# Tuning a minibinder against a Chitinophaga DinB family protein

The target is a DinB family protein from Chitinophaga, and the sequence used here may be just one domain of it.

Target sequence: MKNELLAELDKNSEELFRLLSSFSHEAFNAVPFPGSWTPGQVAKHLSMSETGVAEVLFGNTRPTERPANEQVPAIRATFLDFDIKFKSPDVIDPRMQEYFQEKLIASFRDSREKLRKAIGELDLTETVADFEFPGFGFLTRQEMINFAIVHSIRHTRQLKNIAEKVLS

Starting binder, 82 residues: MSLEEELYSVAKKKGPIYFFAADYFYELRDSDISSEDLEKIKENLKKYAKRHADGGNKDVAEIAELMIEFIEALMEEREEKK

Computed backbone of the complex, before any changes:
């Protein structure tokens, strides 16, 4: 269980950070096609999201009164979409920001390491008590971790698509 | 300001975990989630919004109400495509 989650996170991390480092400084902050986030915006989005997940994982918990993995199949099925999406309609940050690529990547590695630490050190069967996920209720640590992993896998595919368009 | 921009803005102000939760609802647009499942999530959100409003958590209730509006707009978009 923990070993499978760590292996999946580590495999995703290897590809994710390789992709983020592969962009030139200009490409990292350039809109690659209409309606798309820049690689920097994707990276910042993931870093913030995973910081939030890590905070609740290290927070208060309670014993779980149901199978601890009950919602994992639904979580994973909803987000593992292998079709590439070229357009992200209606998602525009009205205050465009440029990011220092190396600093943002380093900050993101720190956020990812907190998530990795939670997987390795905490009891993943316990229910996160400090946050009720809107629409899903109180989730176990392993359910929250699966949300974070599939979210990262989806955005890693987004980054791969951006890299392929930029390399041509 | 679009519903998406408003949702992200309020959720981001509340905290990083709410920002993460808001992003889930944005990503539903590109998913194969059924109308049946969307309706279930919407009903859960109504209960959620009421519990948090009654508990004095106005910002959390506002986030949930914006998520409900987002789901309703998505369901309307899907009906128009039929």
């Amino acid at each position: 269980m923990k070993n499978e989650l760590l292996a999946e996170l580590d495999k995703n991390s290897e590809e994710l950070f390789r992709l983020l480092s592969s962009f030139s400084h200009e490409a990292f902050n350039a809109v690659p096609f209409p309606g798309s986030w820049t690689p920097g915006q994707v990276a910042k989005h993931l870093s913030m999201s995973e910081t939030g997940v890590a905070e609740v994982l290290f927070g208060n918990t309670r014993p779980t009164e149901r199978p601890a993995n009950e919602q994992v199949p639904a979580i994973r099925a909803t987000f593992l979409d292998f079709d590439i999406k070229f357009k992200s309609p209606d998602v525009i940050d009205p205050r465009m920001q440029e990011y220092f690529q190396e600093k943002l990547i380093a900050s993101f590695r720190d956020s990812r390491e907190k998530l990795r630490k939670a997987i390795g050190e905490l009891d993943l069967t316990e229910t996160v008590a400090d946050f009720e996920f809107p629409g899903f209720g109180f989730l176990t640590r392993q359910e929250m971790i699966n949300f974070a992993i599939v979210h990262s896998i989806r955005h890693t595919r987004q980054l791969k698509n951006i890299a392929e368009k930029v390399l041509s | 300001m679009s519903l998406e921009e408003e949702l992200y803005s309020v959720a981001k102000k509340k905290g990083p975990i709410y920002f993460f939760a808001a992003d889930y609802f944005y990503e539903l647009r590109d998913s194969d989630i059924s109308s049946e499942d969307l309706e279930k999530i919407k009903e859960n959100l109504k209960k959620y919004a009421k519990r948090h409003a009654d508990g004095g958590n106005k910002d959390v209730a506002e986030i949930a109400e914006l998520m409900i509006e987002f789901i309703e707009a998505l369901m309307e978009e899907r009906e128009e495509k039929k």

The site combines target helices bearing His45, Val53, Phe79, Phe147, His151, Arg154 and His155 with several loops, including the stretch from Phe131 to Phe136. The binder lays its second helix across this surface, with its third helix beside that loop.

All structures here are computer models, and binding effects are predicted by rating the modelled interfaces, so nothing is measured. Each mutant is built on and compared with the reference, meaning the best design so far. Changes always refer to binder residues.

## Mutant 1: Tyr26→Leu and Tyr48→Arg

This pair is predicted to bind far worse. In the starting design, Tyr48 on helix 3 rests against the target's Glu132 and Pro134 and hydrogen-bonds to the Glu132 backbone, while Tyr26 on helix 2 only grazes the target. Losing the ring at 48 is a plausible cause, but the mutant cannot be placed reliably on the target, so its contacts are unknown.

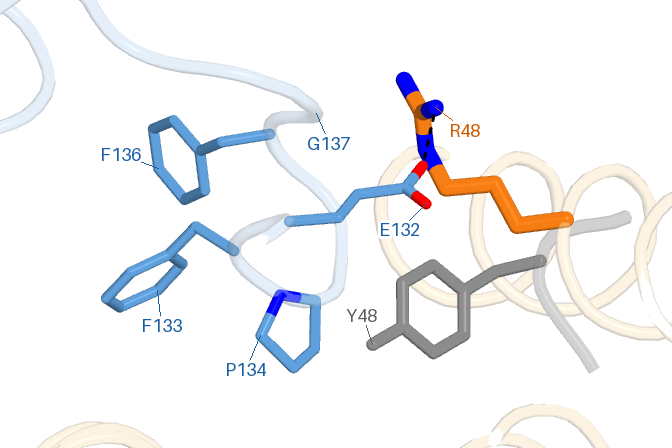
Tyr48→Arg near the target's Glu132, Phe133 and Pro134, with the old side chain gray, the new one orange and target residues blue. These views use one predicted model apiece and draw its polar contacts as dashes; the text goes by what most predictions agree on, which may be fewer bonds.

## Mutant 2: Asp23→Thr and Leu45→Ser

Predicted affinity decreases. Asp23 on helix 2 hydrogen-bonds to the target's His45 and His151, whereas threonine merely touches His45. On helix 3, the small, polar serine gives up most of leucine's contact with the target's Pro134 and Gly135. Either loss could be responsible.

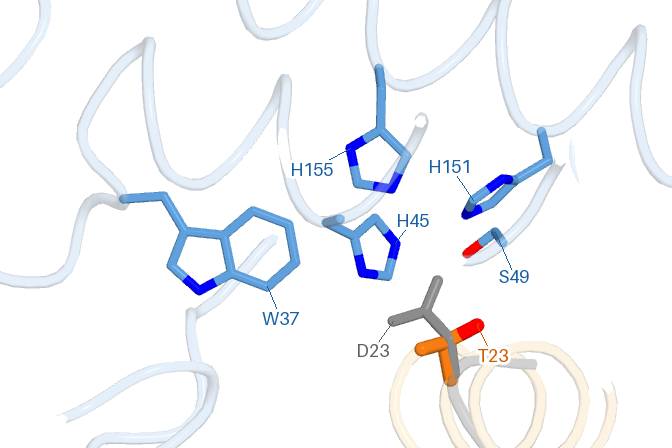
Asp23→Thr beside the target's His45, His151 and His155.

## Mutant 3: Glu4→Lys and Phe20→Ile

The predicted effect is negative. Phe20 on helix 2 fills a largely hydrophobic pocket lined by the target's Ser49, Val53, Phe133, Phe147, Ala148 and His151. Isoleucine no longer reaches Val53 or Ala148. Lys4 removes a like-charge pairing between helix 1 and the target's Asp90, which ought to help, so the underfilled pocket is the likelier culprit.

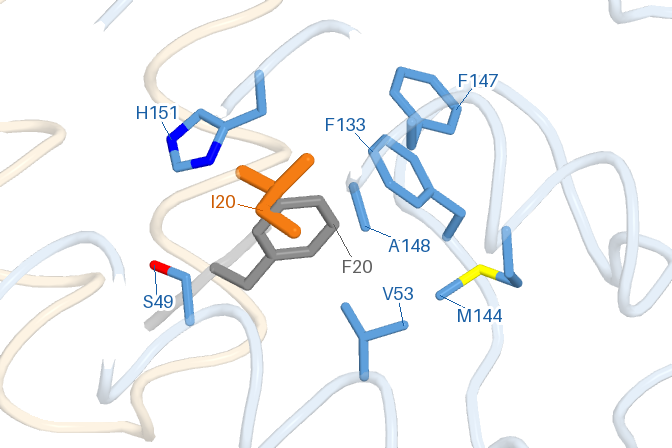
Phe20→Ile among the target's Val53, Phe133, Phe147 and Ala148.

## Mutant 4: Phe19→Glu

This mutant is predicted to bind better and becomes the reference. Phe19 on helix 2 lies against the target's His45 and Met48. Glutamate keeps the His45 contact and adds a hydrogen bond to it, while the binder's Pro16 now meets Met48. The binder's Glu27 loses its hydrogen bond to the target's His155. A flexible side chain may suit this spot better than a bulky ring.

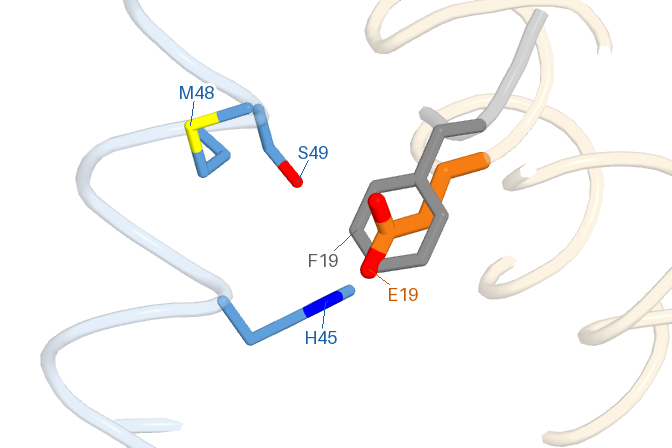
Phe19→Glu next to the target's His45, Met48 and Ser49.

## Mutant 5: Glu27→Asp and Ile41→Ala

Here predicted affinity decreases. Aspartate at 27, on helix 2, preserves the salt bridge to the target's Arg154 and also touches Phe79. Alanine at 41, on helix 3, loses isoleucine's hydrophobic contact with the target's Phe136. That loss is the more obvious suspect, though it is not tested alone.

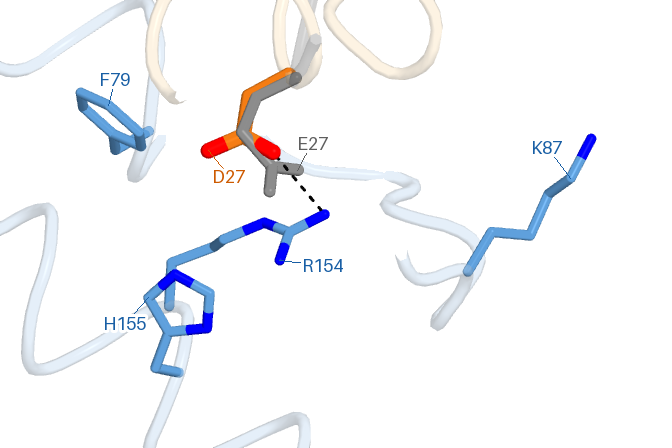
Glu27→Asp near the target's Phe79, Arg154 and His155.

## Mutant 6: Asp23→Glu

The predicted effect is neutral, so Asp23 stays. In the current reference it hydrogen-bonds to the target's His45, His151 and His155, and glutamate does the same. This histidine cluster appears to accept a carboxylate on either length of side chain.

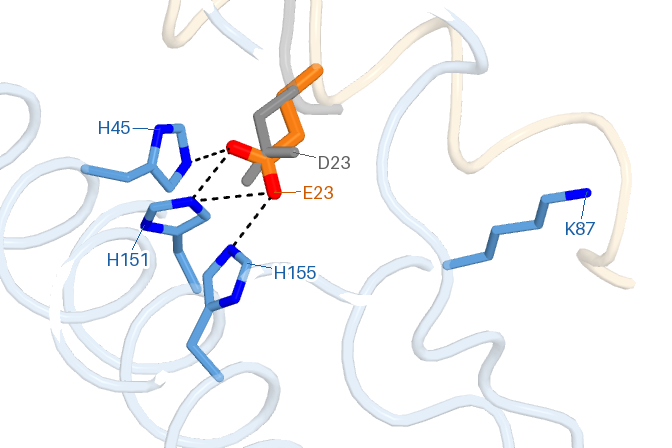
Asp23→Glu facing the target's His45, His151 and His155.

## Mutant 7: Tyr18→Ser and Tyr24→Ile

Predicted affinity is essentially unchanged, and neither change on helix 2 is kept. Serine loses Tyr18's contact with the target's Phe131. Isoleucine at 24 holds on to the target's Phe79 and Phe147, trading Thr78 and Phe136 for Phe133 and His151. This aromatic patch seems able to accommodate an aliphatic partner too.

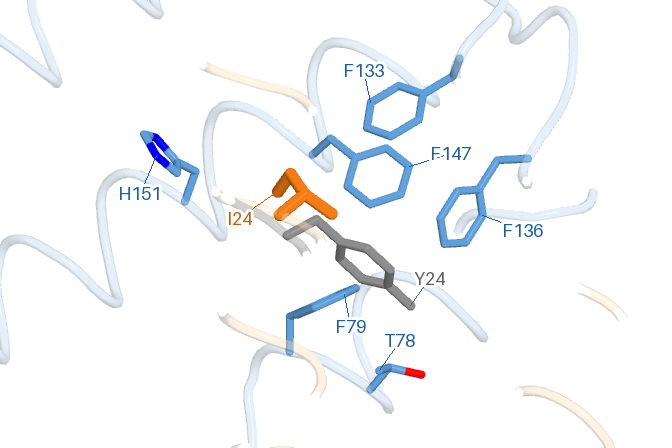
Tyr24→Ile among the target's Phe79, Phe133, Phe136 and Phe147.

## Mutant 8: Glu4→Asp and Glu27→Asp

This one is predicted to bind about as well as the reference, which stands. Glu4 only brushes the target's Pro89, and aspartate makes no lasting contact. Asp27 again maintains the salt bridge to the target's Arg154. Its apparent harmlessness strengthens the case against Ile41→Ala in mutant 5.

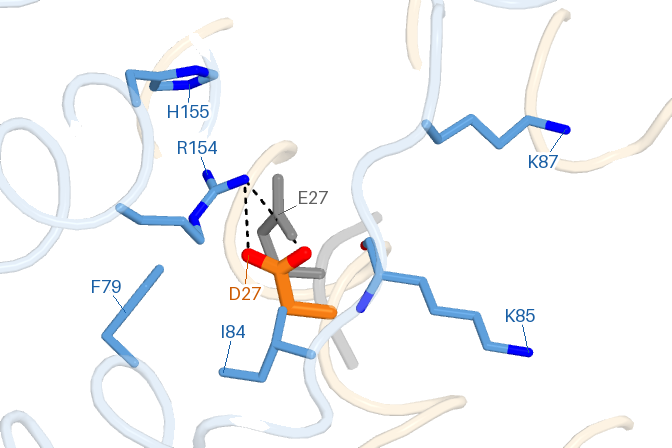
Glu27→Asp with the target's Phe79, Lys87 and Arg154.

## Mutant 9: Ile17→Ala

Predicted affinity decreases sharply. Ile17, near the start of helix 2, nestles against the target's Gly52, Val53, Val56 and Phe131, and alanine reaches only Phe131. Glycine's lack of a side chain leaves room on the target helix that a large aliphatic group can fill. Since this change is made alone, it is good evidence that such bulk matters.

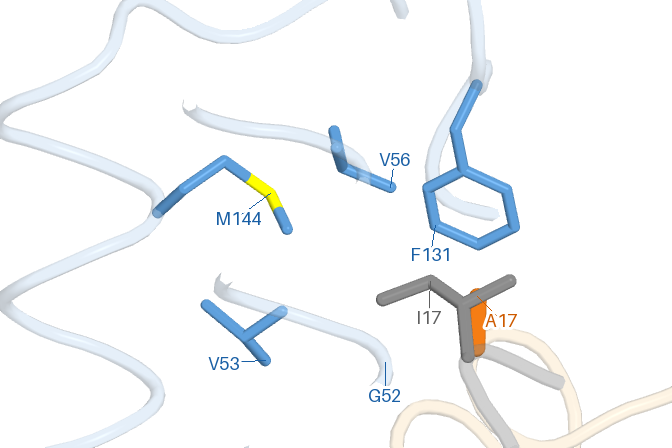
Ile17→Ala opposite the target's Gly52, Val53, Val56 and Phe131.

## Mutant 10: Glu19→Met and Glu27→Asp

The prediction hardly moves, and the reference is retained. Methionine loses Glu19's hydrogen bond and only skims the target's His45, while Asp27 still pairs with the target's Arg154. The gain in mutant 4 may therefore owe more to removing phenylalanine than to adding that hydrogen bond.

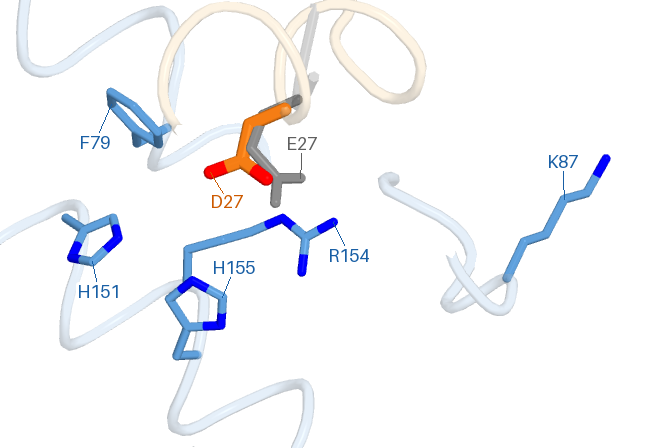
Glu27→Asp alongside the target's Phe79, His151 and Arg154.

## Mutant 11: Ile17→Leu and Tyr48→Phe

The predicted effect is negligible, so this pair is not adopted. Leucine covers the same hydrophobic patch as isoleucine. Phenylalanine, lacking a hydroxyl, loses the hydrogen bond to the target's Glu132 backbone but still lies against Glu132 and Pro134. The ring thus seems to be the useful part of Tyr48.

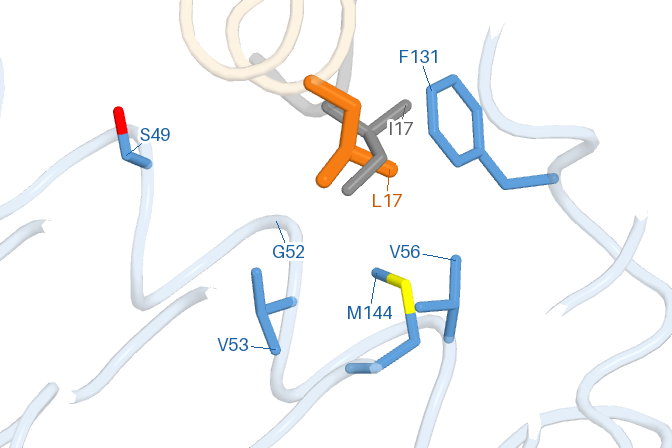
Ile17→Leu against the target's Gly52, Val53, Val56 and Phe131.

## Mutant 12: Tyr8→His and Ile17→Leu

Predicted affinity increases, and both changes enter the reference. On helix 1, Tyr8 leans on the target's Pro89, whereas histidine lightly touches Trp37. Leu17 keeps the target's Gly52, Val53 and Phe131 but not Val56. These contacts do not explain the gain. Leucine brought no benefit in mutant 11, which hints at His8 without isolating it.

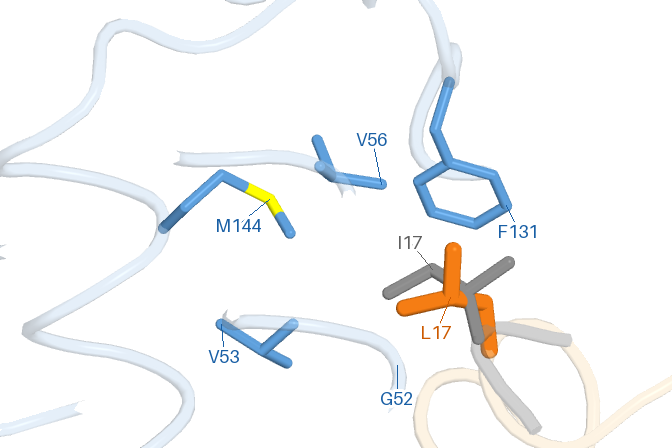
Ile17→Leu near the target's Gly52, Val53 and Phe131.

## Mutant 13: Ile33→Tyr and Met67→Phe

The predicted effect is strongly negative. In the loop after helix 2, Ile33 grazes the target's Thr78, while tyrosine settles against Phe136. On helix 4, Phe67 touches the target's Pro134 just as methionine does. Contacts are gained overall, so they do not account for the drop. The larger rings might strain the binder's own fold, but that is speculation.

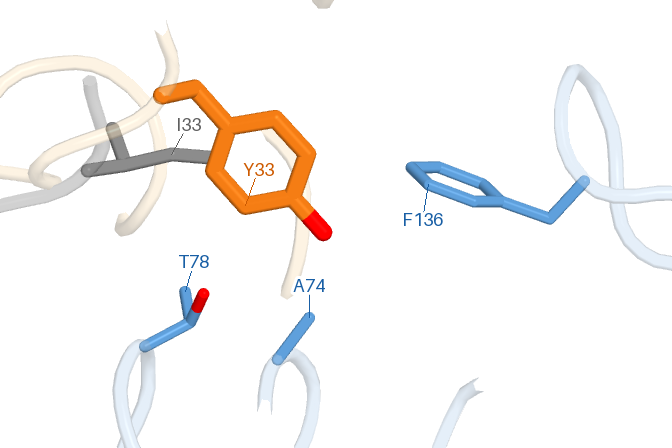
Ile33→Tyr near the target's Ala74, Thr78 and Phe136.

## Mutant 14: Leu17→Ala and Leu45→Val

This mutant is predicted to bind much worse. Alanine at 17 again retains only the target's Phe131, and the shorter Val45 scarcely reaches Pro134 and Gly135. The binder's Glu19 also loses its hold on the target's His45. Given mutant 9, Ala17 could explain the result alone, so valine's share is uncertain.

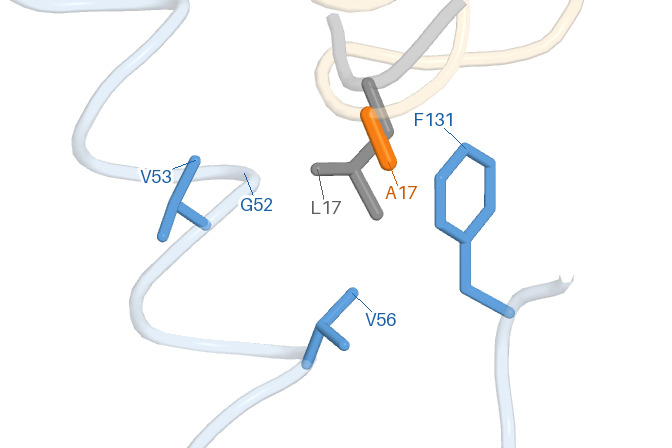
Leu17→Ala across from the target's Gly52, Val53 and Phe131.

## Mutant 15: His8→Ile and Phe20→Gln

Predicted affinity decreases by a wide margin. Ile8 finds a hydrophobic partner in the target's Ile92, in place of histidine's light touch on Trp37. Gln20, however, keeps only the target's polar Ser49 and His151, abandoning Val53, Phe133, Phe147 and Ala148. Together with mutant 3, this suggests that the pocket favors a large hydrophobic ring, though both tests include another change.

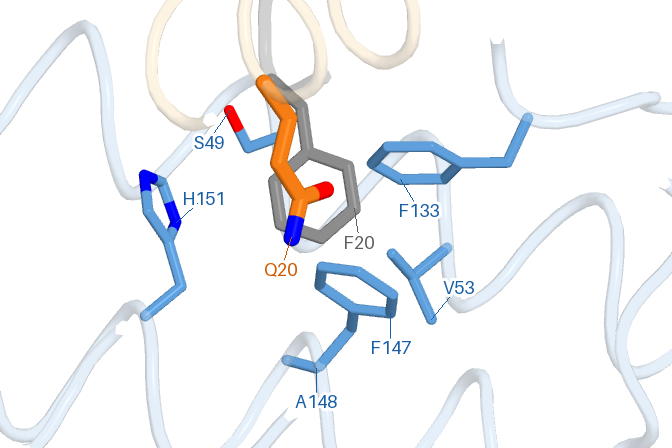
Phe20→Gln among the target's Ser49, Phe133, Phe147 and His151.

## Mutant 16: Lys12→Val and Glu27→Ala

The predicted effect is positive, and both changes are kept. Lys12 on helix 1 has no lasting partner in the reference, while valine makes a hydrophobic contact with the target's Pro94. Ala27 still touches the target's Phe79 and Arg154 but cannot form a salt bridge, and the binder's Asp30, a turn further along, pairs with Arg154 instead. New packing with the charge pairing preserved may explain the gain, but neither change can be credited alone.

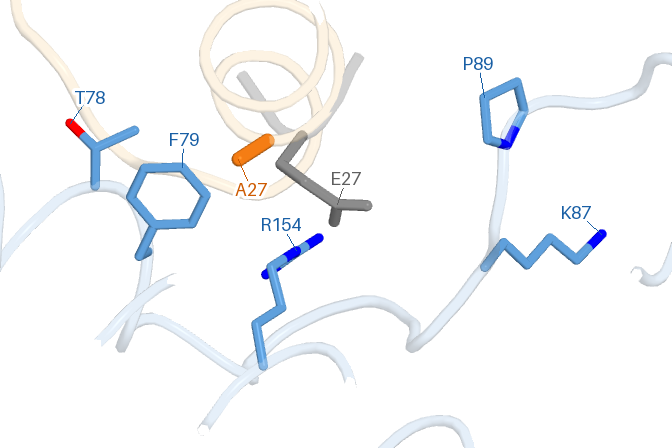
Glu27→Ala beside the target's Thr78, Phe79 and Arg154.

## The final design and what the target wants

Mutant 16 is the best design overall, carrying Tyr8→His, Lys12→Val, Ile17→Leu, Phe19→Glu and Glu27→Ala. It is predicted to bind far better than the starting design, with a confidently modelled interface.

Final sequence: MSLEEELHSVAVKKGPLYEFAADYFYALRDSDISSEDLEKIKENLKKYAKRHADGGNKDVAEIAELMIEFIEALMEEREEKK

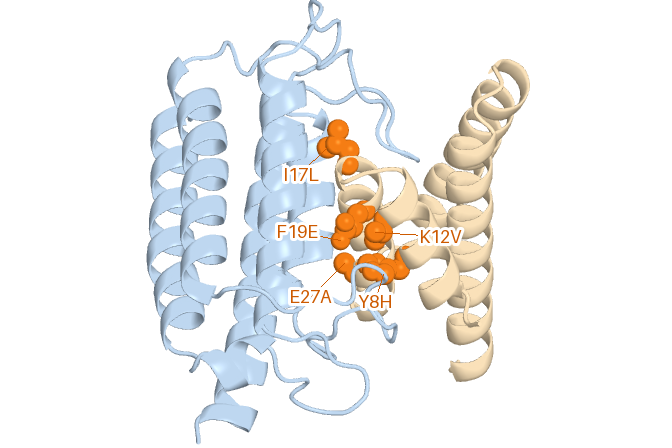
The final complex, with the target pale blue, the binder pale orange and side chains that differ from the start as orange spheres.

The predictions favor an interface carried by the binder's helix 2. Position 17 needs isoleucine or leucine over the target's Gly52 and Val53, and position 20 does best with phenylalanine against the target's Phe133 and Phe147. Position 23 suits aspartate or glutamate facing the histidine cluster, while 24 accepts tyrosine or isoleucine. At 19, glutamate is favored over phenylalanine, and methionine appears comparable to glutamate. An acid near the target's Arg154 is present in the best designs, and it can come from position 30 in place of 27.

Around this core, the predictions favor a ring at 48 and leucine at 45 against the target's Pro134, and probably isoleucine at 41. His8 and Val12 belong to winning pairs, with their individual contributions unresolved.

Above all, avoid alanine at 17. Smaller or polar residues at 20, shorter ones at 41 or 45, threonine at 23, and the pairs Leu26 with Arg48 and Tyr33 with Phe67 also occur only in designs predicted to bind worse.